A binder at this site on a YCII-related domain-containing protein from Bacillales faced a mixed chemical problem. A helix placed leucine among glutamates, while nearby loops presented charged side chains and backbone groups. Covering such a surface means burying nonpolar atoms without leaving polar ones unpartnered.

Target sequence: MRSFLVLLGNKQTGSLREDLLEQHVQHLEAMSRLGCLRLCGPFTDGDGAVMVFSGRSAEEVEDWVMQDPFIKERYYASYDIKEFTEANESNRWLMGEPEA

Starting nanobody sequence: DVQLVESGGGSVQAGGSLRLSCAASGKTRYLAVMGWFRQAPGKEREGVAAGNRGTGNTYYADSVKGRFTVSLDNAENTVYLQMNSLKPEDTALYYCAATLQMISEDIREDEFGYWGQGTQVTVSS

Predicted complex (target, then binder):
């Protein structure tokens, strides 16, 4: 599985409707249950959000983003998708094997 | 729906203190931010203070920093405003407000979807 960063931007002015929030949460729950969504959250300055997906291709991840009610209803009017390689302790932060 | 009910307004002399309370009822589980606005006669309504229920982050207008403290009781769905060192320019109708989303640092009125009726605060010199 490949890792994708999604940045959501251009948030709609005004307050967020409860029904739209509920639809968005249902989408998040579905993505999480399928093992596709690793984390997400709105930025603390109130303008934008981050999502991190595990997917097979950028096209698959874009399809998931486009099905998000926040995108369909233009609560966020833009998104950007960028693939990355995860660095963590299990892969030694992408370092090679130590010499013996 | 969500209903907001303020209490605790009144009259005090300059230098005094008041504590405002606002209880939310109804479908409160999605409320992300609760806070306070005020409107003095002839002025635009302005953000005073707000608190994020999930993160604990707080926001203050520059004019009240160090004098006012916002706090939240998530179990009671209540936001408080402790107002100390009150000045005559703090005289206003104070409104409780709430929203389902994160807010900007400016505490903008258009980001809030739920409003109380307001409670009067009068500070005499």
């Amino acid at each position: 599985m490949r890792s994708f960063l999604v940045l959501l931007g251009n948030k709609q002015t005004g307050s967020l409707r409860e029904d739209l929030l509920e639809q968005h949460v249902q989408h998040l729950e579905a993505m999480s249950r399928l093992g596709c969504l690793r984390l997400c959250g709105p930025f603390t300055d109130g303008d934008g959000a981050v999502m991190v997906f595990s997917g097979r291709s950028a096209e698959e991840v874009e399809d998931w983003v486009m099905q998000d009610p926040f995108i369909k209803e233009r609560y966020y009017a833009s998104y950007d998708i960028k693939e990355f390689t995860e660095a963590n302790e299990s892969n030694r932060w992408l370092m090679g094997e130590p010499e013996a | 729906d969500v209903q907001l009910v303020e209490s605790g307004g009144g009259s005090v002399q300059a230098g005094g203190s008041l504590r405002l309370s606002c209880a939310a009822s109804g479908k409160t589980r999605y409320l992300a931010v609760m806070g306070w606005f005020r409107q003095a006669p002839g002025k635009e309504r302005e953000g005073v203070a707000a608190g994020n229920r999930g993160t604990g982050n707080t926001y203050y207008a520059d004019s009240v920093k160090g004098r006012f403290t916002v706090s939240l009781d998530n179990a009671e769905n209540t936001v408080y405003l402790q107002m100390n060192s009150l000045k005559p320019e703090d005289t206003a109708l104070y409104y409780c407000a709430a929203t389902l989303q994160m807010i900007s640092e400016d505490i903008r009125e258009d980001e809030f979807g739920y409003w109380g009726q307001g409670t009067q605060v009068t500070v005499s010199s």

All structures and outcomes here came from computational prediction, and none from an assay.

In the starting model, the binder's CDR1 loop met the helix through Lys27 and Tyr30. In CDR3, Leu100 and Met102 supplied packing, Gln101 and Asp110 made hydrogen bonds, and Glu111 formed a salt bridge. Each round made substitutions in the reference, meaning the best binder so far, and was compared with it.

Round 1 tried I103L+S104T in CDR3, where Ile103 grazed target Thr44, Asp45 and Gly46, and Ser104 grazed the same aspartate. The variant showed greatly reduced predicted binding. It could not be placed reliably, and such faint original contacts did not explain why.

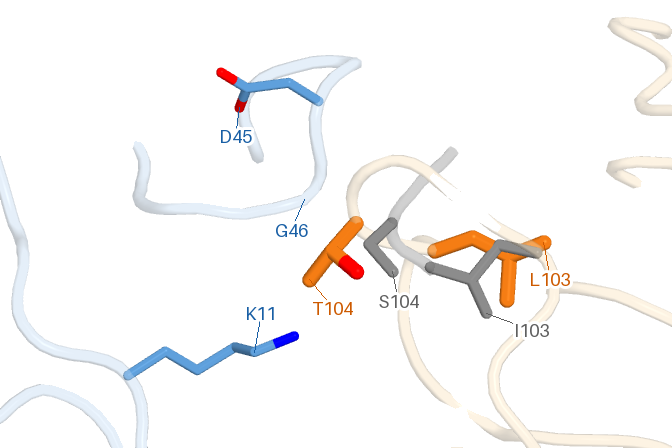
I103L+S104T is shown near target Lys11, Asp45 and Gly46, with old side chains gray, new ones orange and target residues blue. Throughout, dashed lines are the polar contacts of just the one model drawn; a bond that most other predictions lack is treated as absent in the text.

Round 2 tried Y30W+G113S. Tyr30 lay against target Glu18, Leu21 and Glu22, and Gly113 brushed target Ser15. The pair was predicted to hurt binding. Trp30 additionally reached target Val25, and Ser113 hydrogen-bonded to target Ser15, so extra contacts did not guarantee a better design.

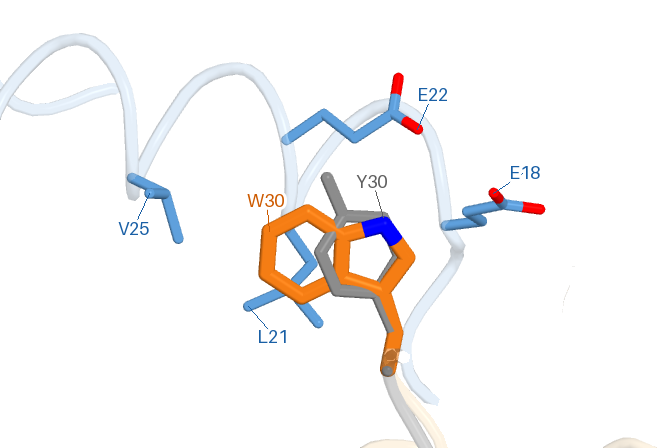
Y30W is shown with target Glu18, Leu21, Glu22 and Val25.

Round 3, Y30H+N57T+S104H, replaced the helix-facing Tyr30 along with Asn57 and Ser104, which skimmed target Thr44 and Asp45 respectively. For this variant, predicted binding improved, and it became the reference. His30 kept target Glu18 and Leu21, His104 lightly met target Lys11 and Asp45 through Asp47, and binder Asp110 gained a hydrogen bond to the target Gly14 backbone. Histidine may have suited the acidic loop, although no substitution was isolated.

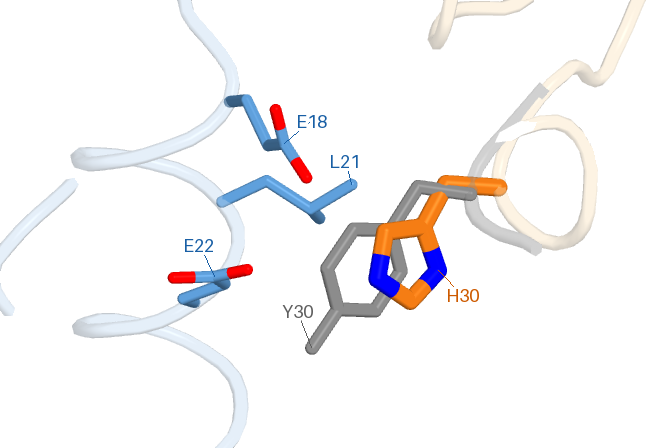
Y30H is shown with target Glu18, Leu21 and Glu22.

Round 4 tried K27V+I103M+Y114N. Lys27 formed a salt bridge with target Glu18, which binder Tyr114 grazed, and Ile103 bordered the target's Thr44 loop. With these changes, the modelled complex seemed far more loosely bound. No dependable pose emerged, perhaps partly because valine could not replace the charge pair.

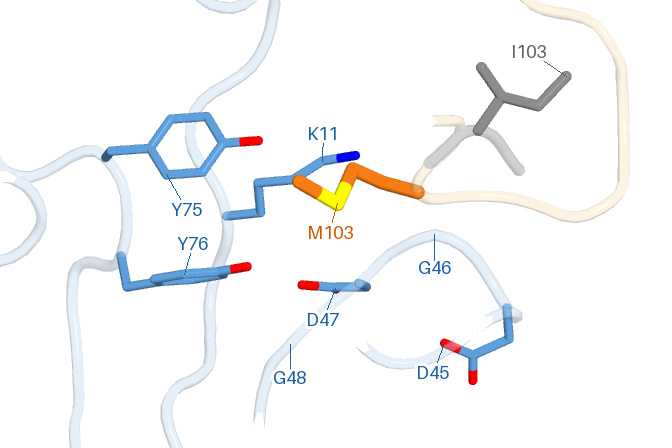
I103M is overlaid on the earlier pose near target Lys11, Asp45, Gly46 and Asp47.

Round 5 tried Y59S+L100W+I103T+D110G. Leu100 rested on target Leu16, Glu18 and Leu21, Asp110 hydrogen-bonded to target Gly14 and Ser15, and binder Tyr59 and Ile103 brushed target Thr44. The variant showed sharply reduced predicted binding and no clear placement. Tryptophan's bulk or glycine's flexibility may have unsettled CDR3.

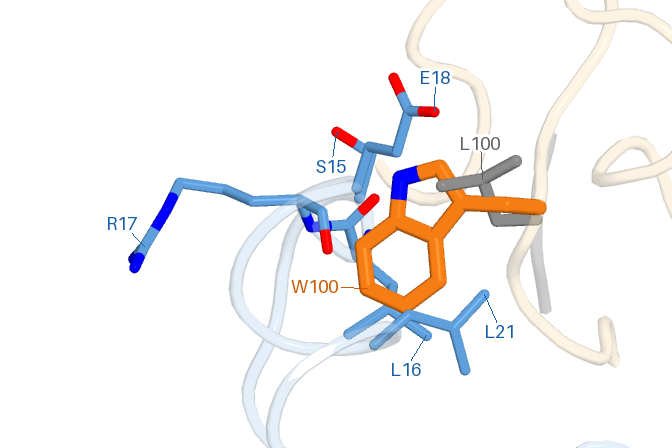
L100W is overlaid on the earlier pose near target Leu16, Glu18 and Leu21.

Round 6 tried H30Y+M102F. His30 touched target Glu18 and Leu21, while Met102 lay on target Pro42 and hydrogen-bonded through its backbone to target Lys11. The pair helped predicted binding and was carried forward. The restored Tyr30 hydrogen-bonded to target Glu22, and Phe102 kept methionine's contacts while adding target Thr44. A flat ring plausibly covered the proline region better, but either substitution could have supplied the gain.

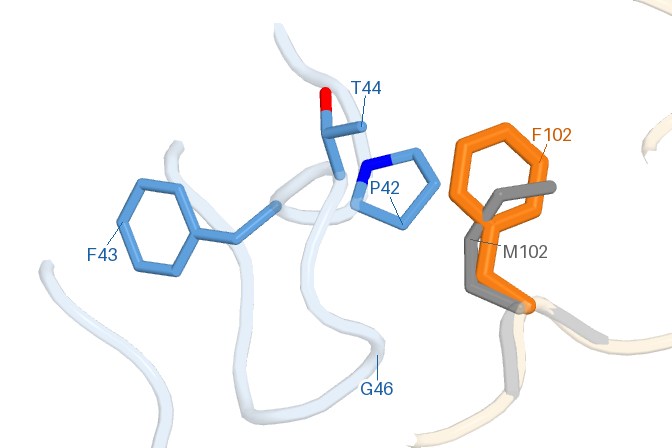
M102F is shown with target Pro42, Phe43 and Thr44.

Round 7, Y30R+F102E+H104S+D110E, replaced both of those rings, along with His104, now resting on target Asp47, and Asp110, partner to target Gly14 and Ser15. Predicted binding deteriorated severely, leaving the pose uncertain. A carboxylate at position 102 would probably be costly to bury against proline.

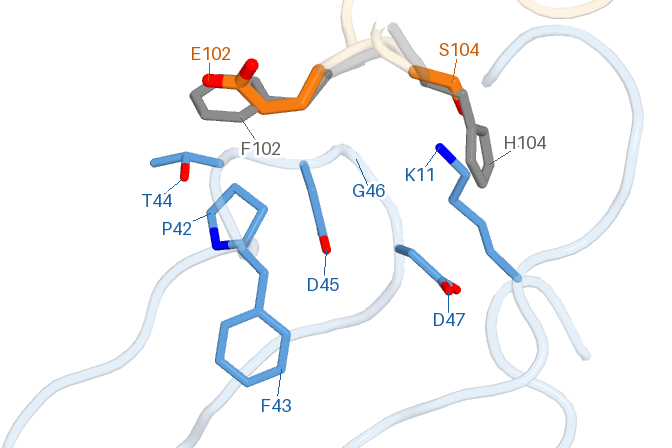
F102E+H104S is shown with target Pro42, Thr44 and Asp47.

Round 8 tried K27Y+Y30F+Y59F+Q101M. Lys27 and Tyr30 engaged the target's helix glutamates, Tyr59 skimmed target Thr44, and Gln101 hydrogen-bonded to target Tyr75 and the Gly14 backbone. The modelled complex seemed much more loosely bound, with no trustworthy arrangement. The likely cost was polar: Phe30 lacked the hydroxyl, Met101 the amide and Tyr27 the charge.

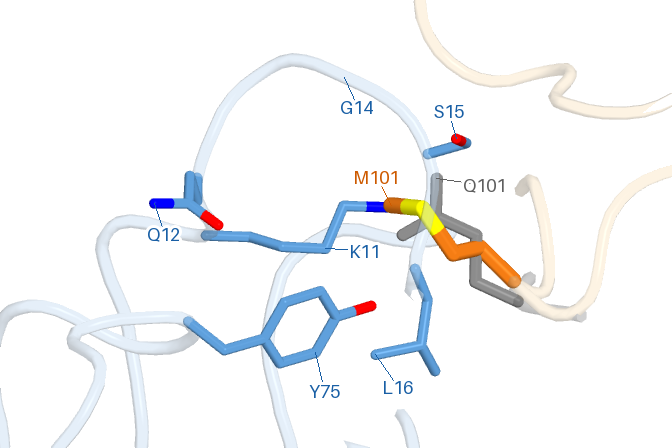
Q101M is overlaid on the earlier pose near target Gly14, Ser15, Leu16 and Tyr75.

Round 9 tried K27H+T57H+F102Y+H104W, at positions touching target Glu18, Thr44 (faintly), Pro42 and Asp47 respectively. The variant showed much weaker predicted binding. Without a reliable structure, crowding by the larger rings and loss of the salt bridge remained only possibilities.

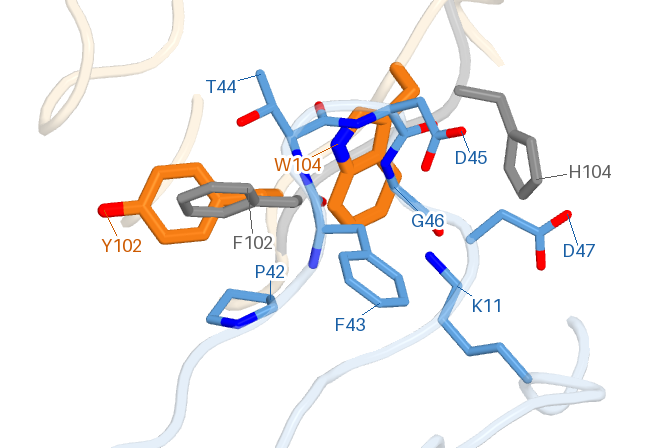
F102Y+H104W is overlaid on the earlier pose near target Pro42, Thr44 and Asp47.

Round 10 tried R29S+F102D+H104N. Arg29 had no lasting contact, whereas Phe102 covered target Pro42 and Thr44, and His104 met target Asp47. The combination badly hurt predicted binding, and the pose was unresolved. Aspartate may have both sacrificed packing and brought an unwelcome charge toward the acidic loop.

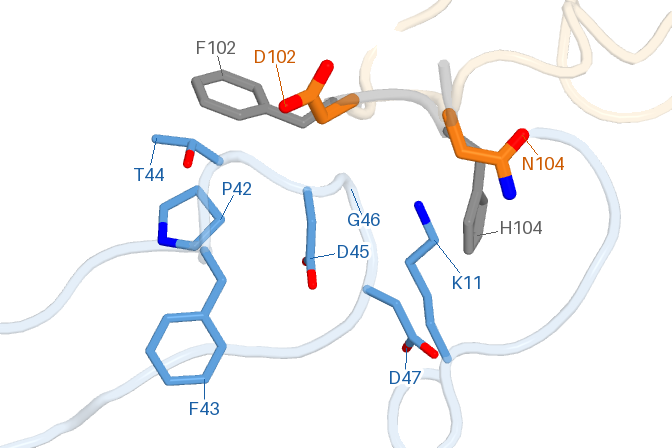
F102D+H104N is shown with target Pro42, Thr44, Asp45 and Asp47.

Round 11 tried T57N+L100M+Q101A+Y114N. Leu100 and Gln101 both lay against target Leu16, while Thr57 and Tyr114 made only glancing contacts. For this variant, computed binding deteriorated greatly. It had no secure pose, possibly because alanine could not make glutamine's side-chain hydrogen bonds.

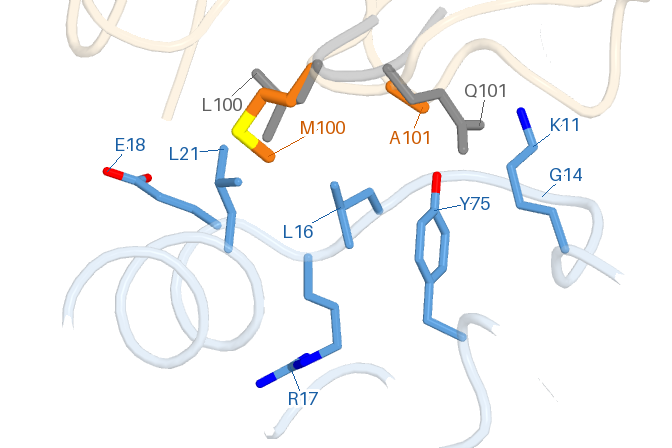
L100M+Q101A is shown with target Gly14, Leu16, Leu21 and Tyr75.

Round 12 tried T57N+L100F. Thr57 brushed target Thr44, and Leu100 sat on target Leu16, Glu18 and Leu21. With this pair, the modelled complex seemed far more loosely bound. Asn57 made no steady contact, and Phe100 lost target Leu16. Binder Tyr30 also lost its packing with target Glu18 and hydrogen bond to Glu22, and binder Gln101 left target Ser15, suggesting that the ring shifted its neighbours in this sequence context.

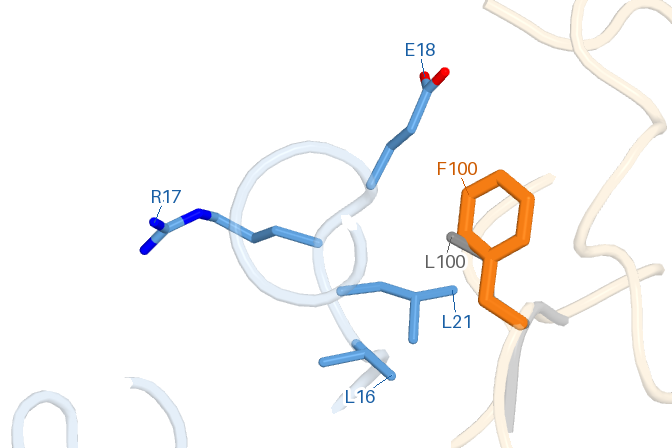
L100F is shown with target Leu16, Glu18 and Leu21.

Round 13 tried K27R+Y30H+F112G+G113Y. Lys27 and Tyr30 held the target helix, and Phe112 and Gly113 grazed target Ser15. The variant showed greatly reduced predicted binding and could not be positioned confidently. Since His30 had been tolerated earlier, moving the glycine within CDR3 was one plausible cause.

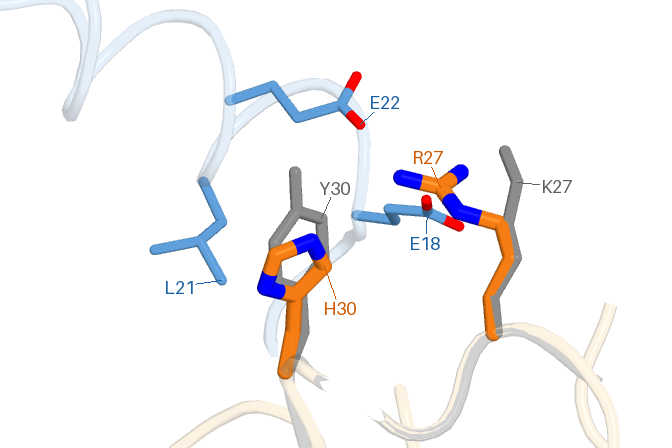
K27R+Y30H is overlaid on the earlier pose near target Glu18, Leu21 and Glu22.

Round 14 tried Y59F+F102I+F112Y. Phe102 covered target Pro42 and Thr44, while binder Tyr59 and Phe112 were peripheral. These substitutions strongly hurt predicted binding, leaving no dependable pose. Branched isoleucine may have fitted where methionine and phenylalanine had sat less well than either.

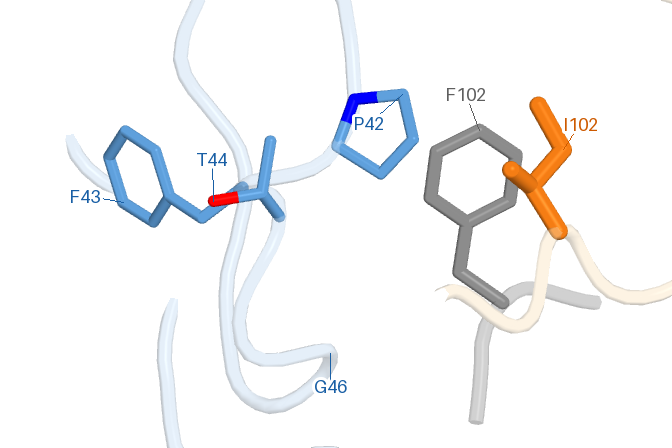
F102I is shown with target Pro42, Phe43 and Thr44.

Round 15 tried T57N+Q101V+D110E+G113A. Gln101 and Asp110 both hydrogen-bonded to the target Gly14 backbone, and the other positions scarcely touched the target. Predicted binding deteriorated sharply, and placement was uncertain. Such bonds need precise geometry, which valine's missing amide and glutamate's extra length probably disrupted.

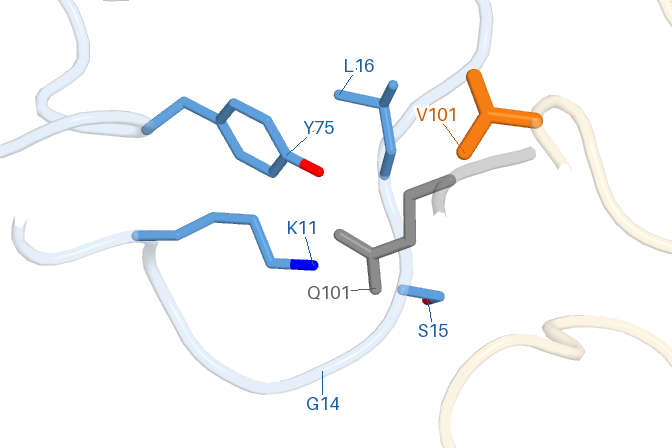
Q101V is shown with target Gly14, Ser15, Leu16 and Tyr75.

Round 16 tried F102T+H104Y+E111S. Phe102 and His104 lay on target Pro42 and Asp47 respectively, and Glu111 paired with target Lys11. The modelled complex seemed much more loosely bound and lacked a clear pose. Reduced nonpolar coverage and the missing salt bridge could both have contributed.

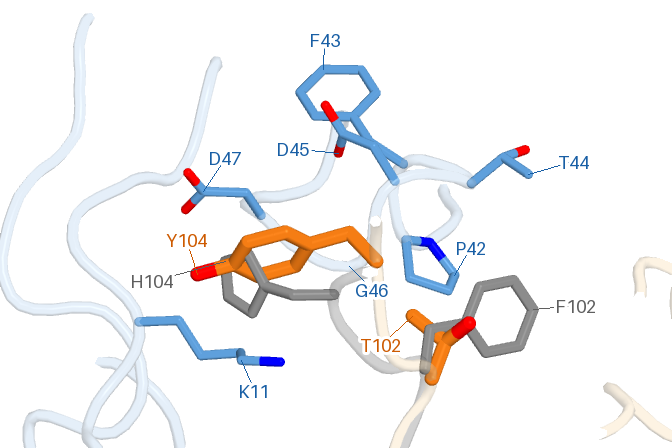
F102T+H104Y is overlaid on the earlier pose near target Lys11, Pro42 and Asp47.

Round 17 tried G54Y+T57N+L100F+E105S. Gly54 and Glu105 had no stable contacts, Thr57 skimmed target Thr44, and Leu100 covered target Leu16, Glu18 and Leu21. The variant showed improved predicted binding and became the reference. Phe100 now retained all of leucine's partners, and the backbone of binder Asp1 hydrogen-bonded to target Glu18.

Only G54Y+E105S separated this variant from round 12, yet neither new residue steadily touched the target. They may have acted indirectly, by adjusting loop shape or removing negative charge near an acidic surface.

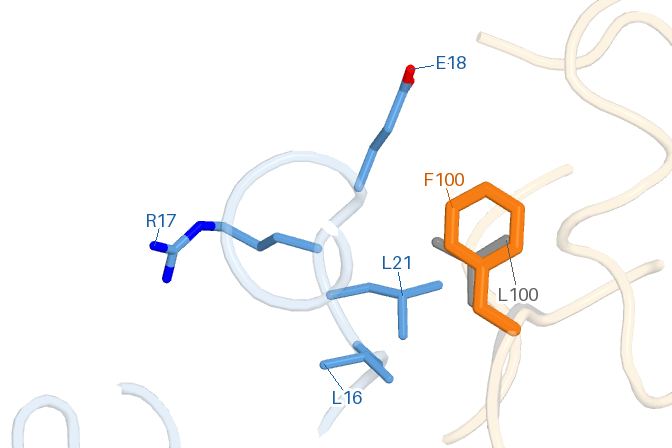
L100F is shown with target Leu16, Arg17, Glu18 and Leu21.

Round 18 tried Y30R+I103L. Tyr30 lay along the helix and hydrogen-bonded to target Glu22, while Ile103 bordered the target's Thr44 loop. The pair greatly hurt predicted binding. Leu103 kept the same light contacts, and Arg30 formed a salt bridge with target Glu22, but binder Lys27 lost its own bridge there. Hydrogen bonds from binder Asp1 and Asp110 also vanished, although Gln101 and His104 gained others. Arginine may have competed for an already partnered glutamate, though I103L, also present in round 1, could have shared the blame.

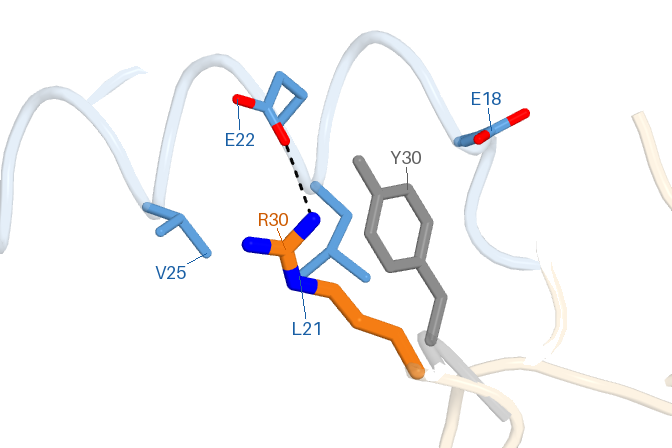
Y30R is shown with target Glu18, Leu21, Glu22 and Val25.

Round 19 tried F102M+H104S, restoring the starting residues where rings touched target Pro42, Thr44 and Asp47. Predicted binding deteriorated greatly. Met102 kept only target Pro42, Ser104 merely grazed target Asp45, and hydrogen bonds to target Lys11 and Gly14 disappeared. Together, the rings probably helped to seat CDR3.

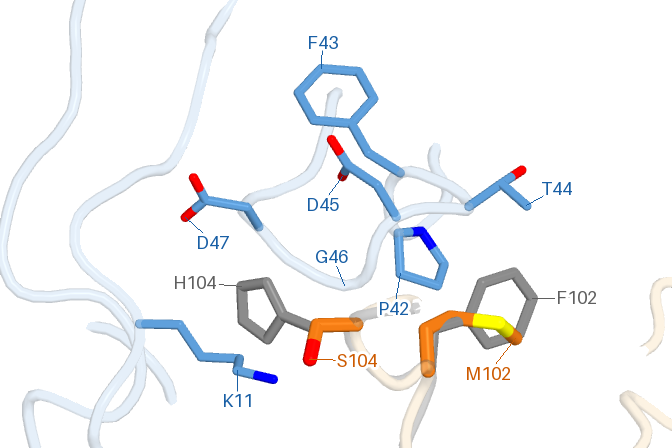
F102M+H104S is shown with target Lys11, Pro42, Thr44 and Asp47.

The best design came from round 17. It differed from the start by G54Y+L100F+M102F+S104H+E105S and was predicted to bind far better, with a confidently modelled interface.

Final sequence: DVQLVESGGGSVQAGGSLRLSCAASGKTRYLAVMGWFRQAPGKEREGVAAGNRYTGNTYYADSVKGRFTVSLDNAENTVYLQMNSLKPEDTALYYCAATFQFIHSDIREDEFGYWGQGTQVTVSS

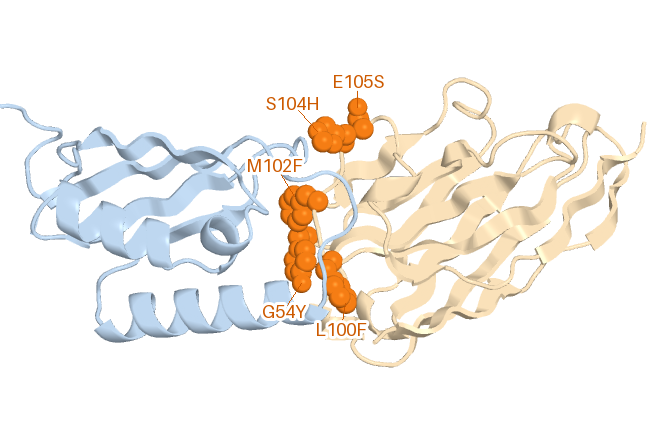
The final complex is shown with the target pale blue, the binder pale orange and side chains that differ from the start as orange spheres.

At the target helix, the predictions favored a binder offering a positive Lys27 to the glutamates and a Tyr30 that could both pack and hydrogen-bond. Position 100 called for a hydrophobic side chain against target Leu16 and Leu21, with phenylalanine favored only alongside Tyr54 and Ser105. Phenylalanine at 102 suited target Pro42 and Thr44, and histidine at 104 suited target Asp47. Every improved design kept the amide of Gln101 and the carboxylates of Asp110 and Glu111 facing the target's loop from Lys11 to Leu16.

The predictions disfavored variants with acidic or beta-branched residues at 102, arginine or tryptophan at 30, replacements for Ile103, or changes to those polar CDR3 residues. Because substitutions always came in groups, these preferences were inferences, best applied with the surrounding sequence in mind.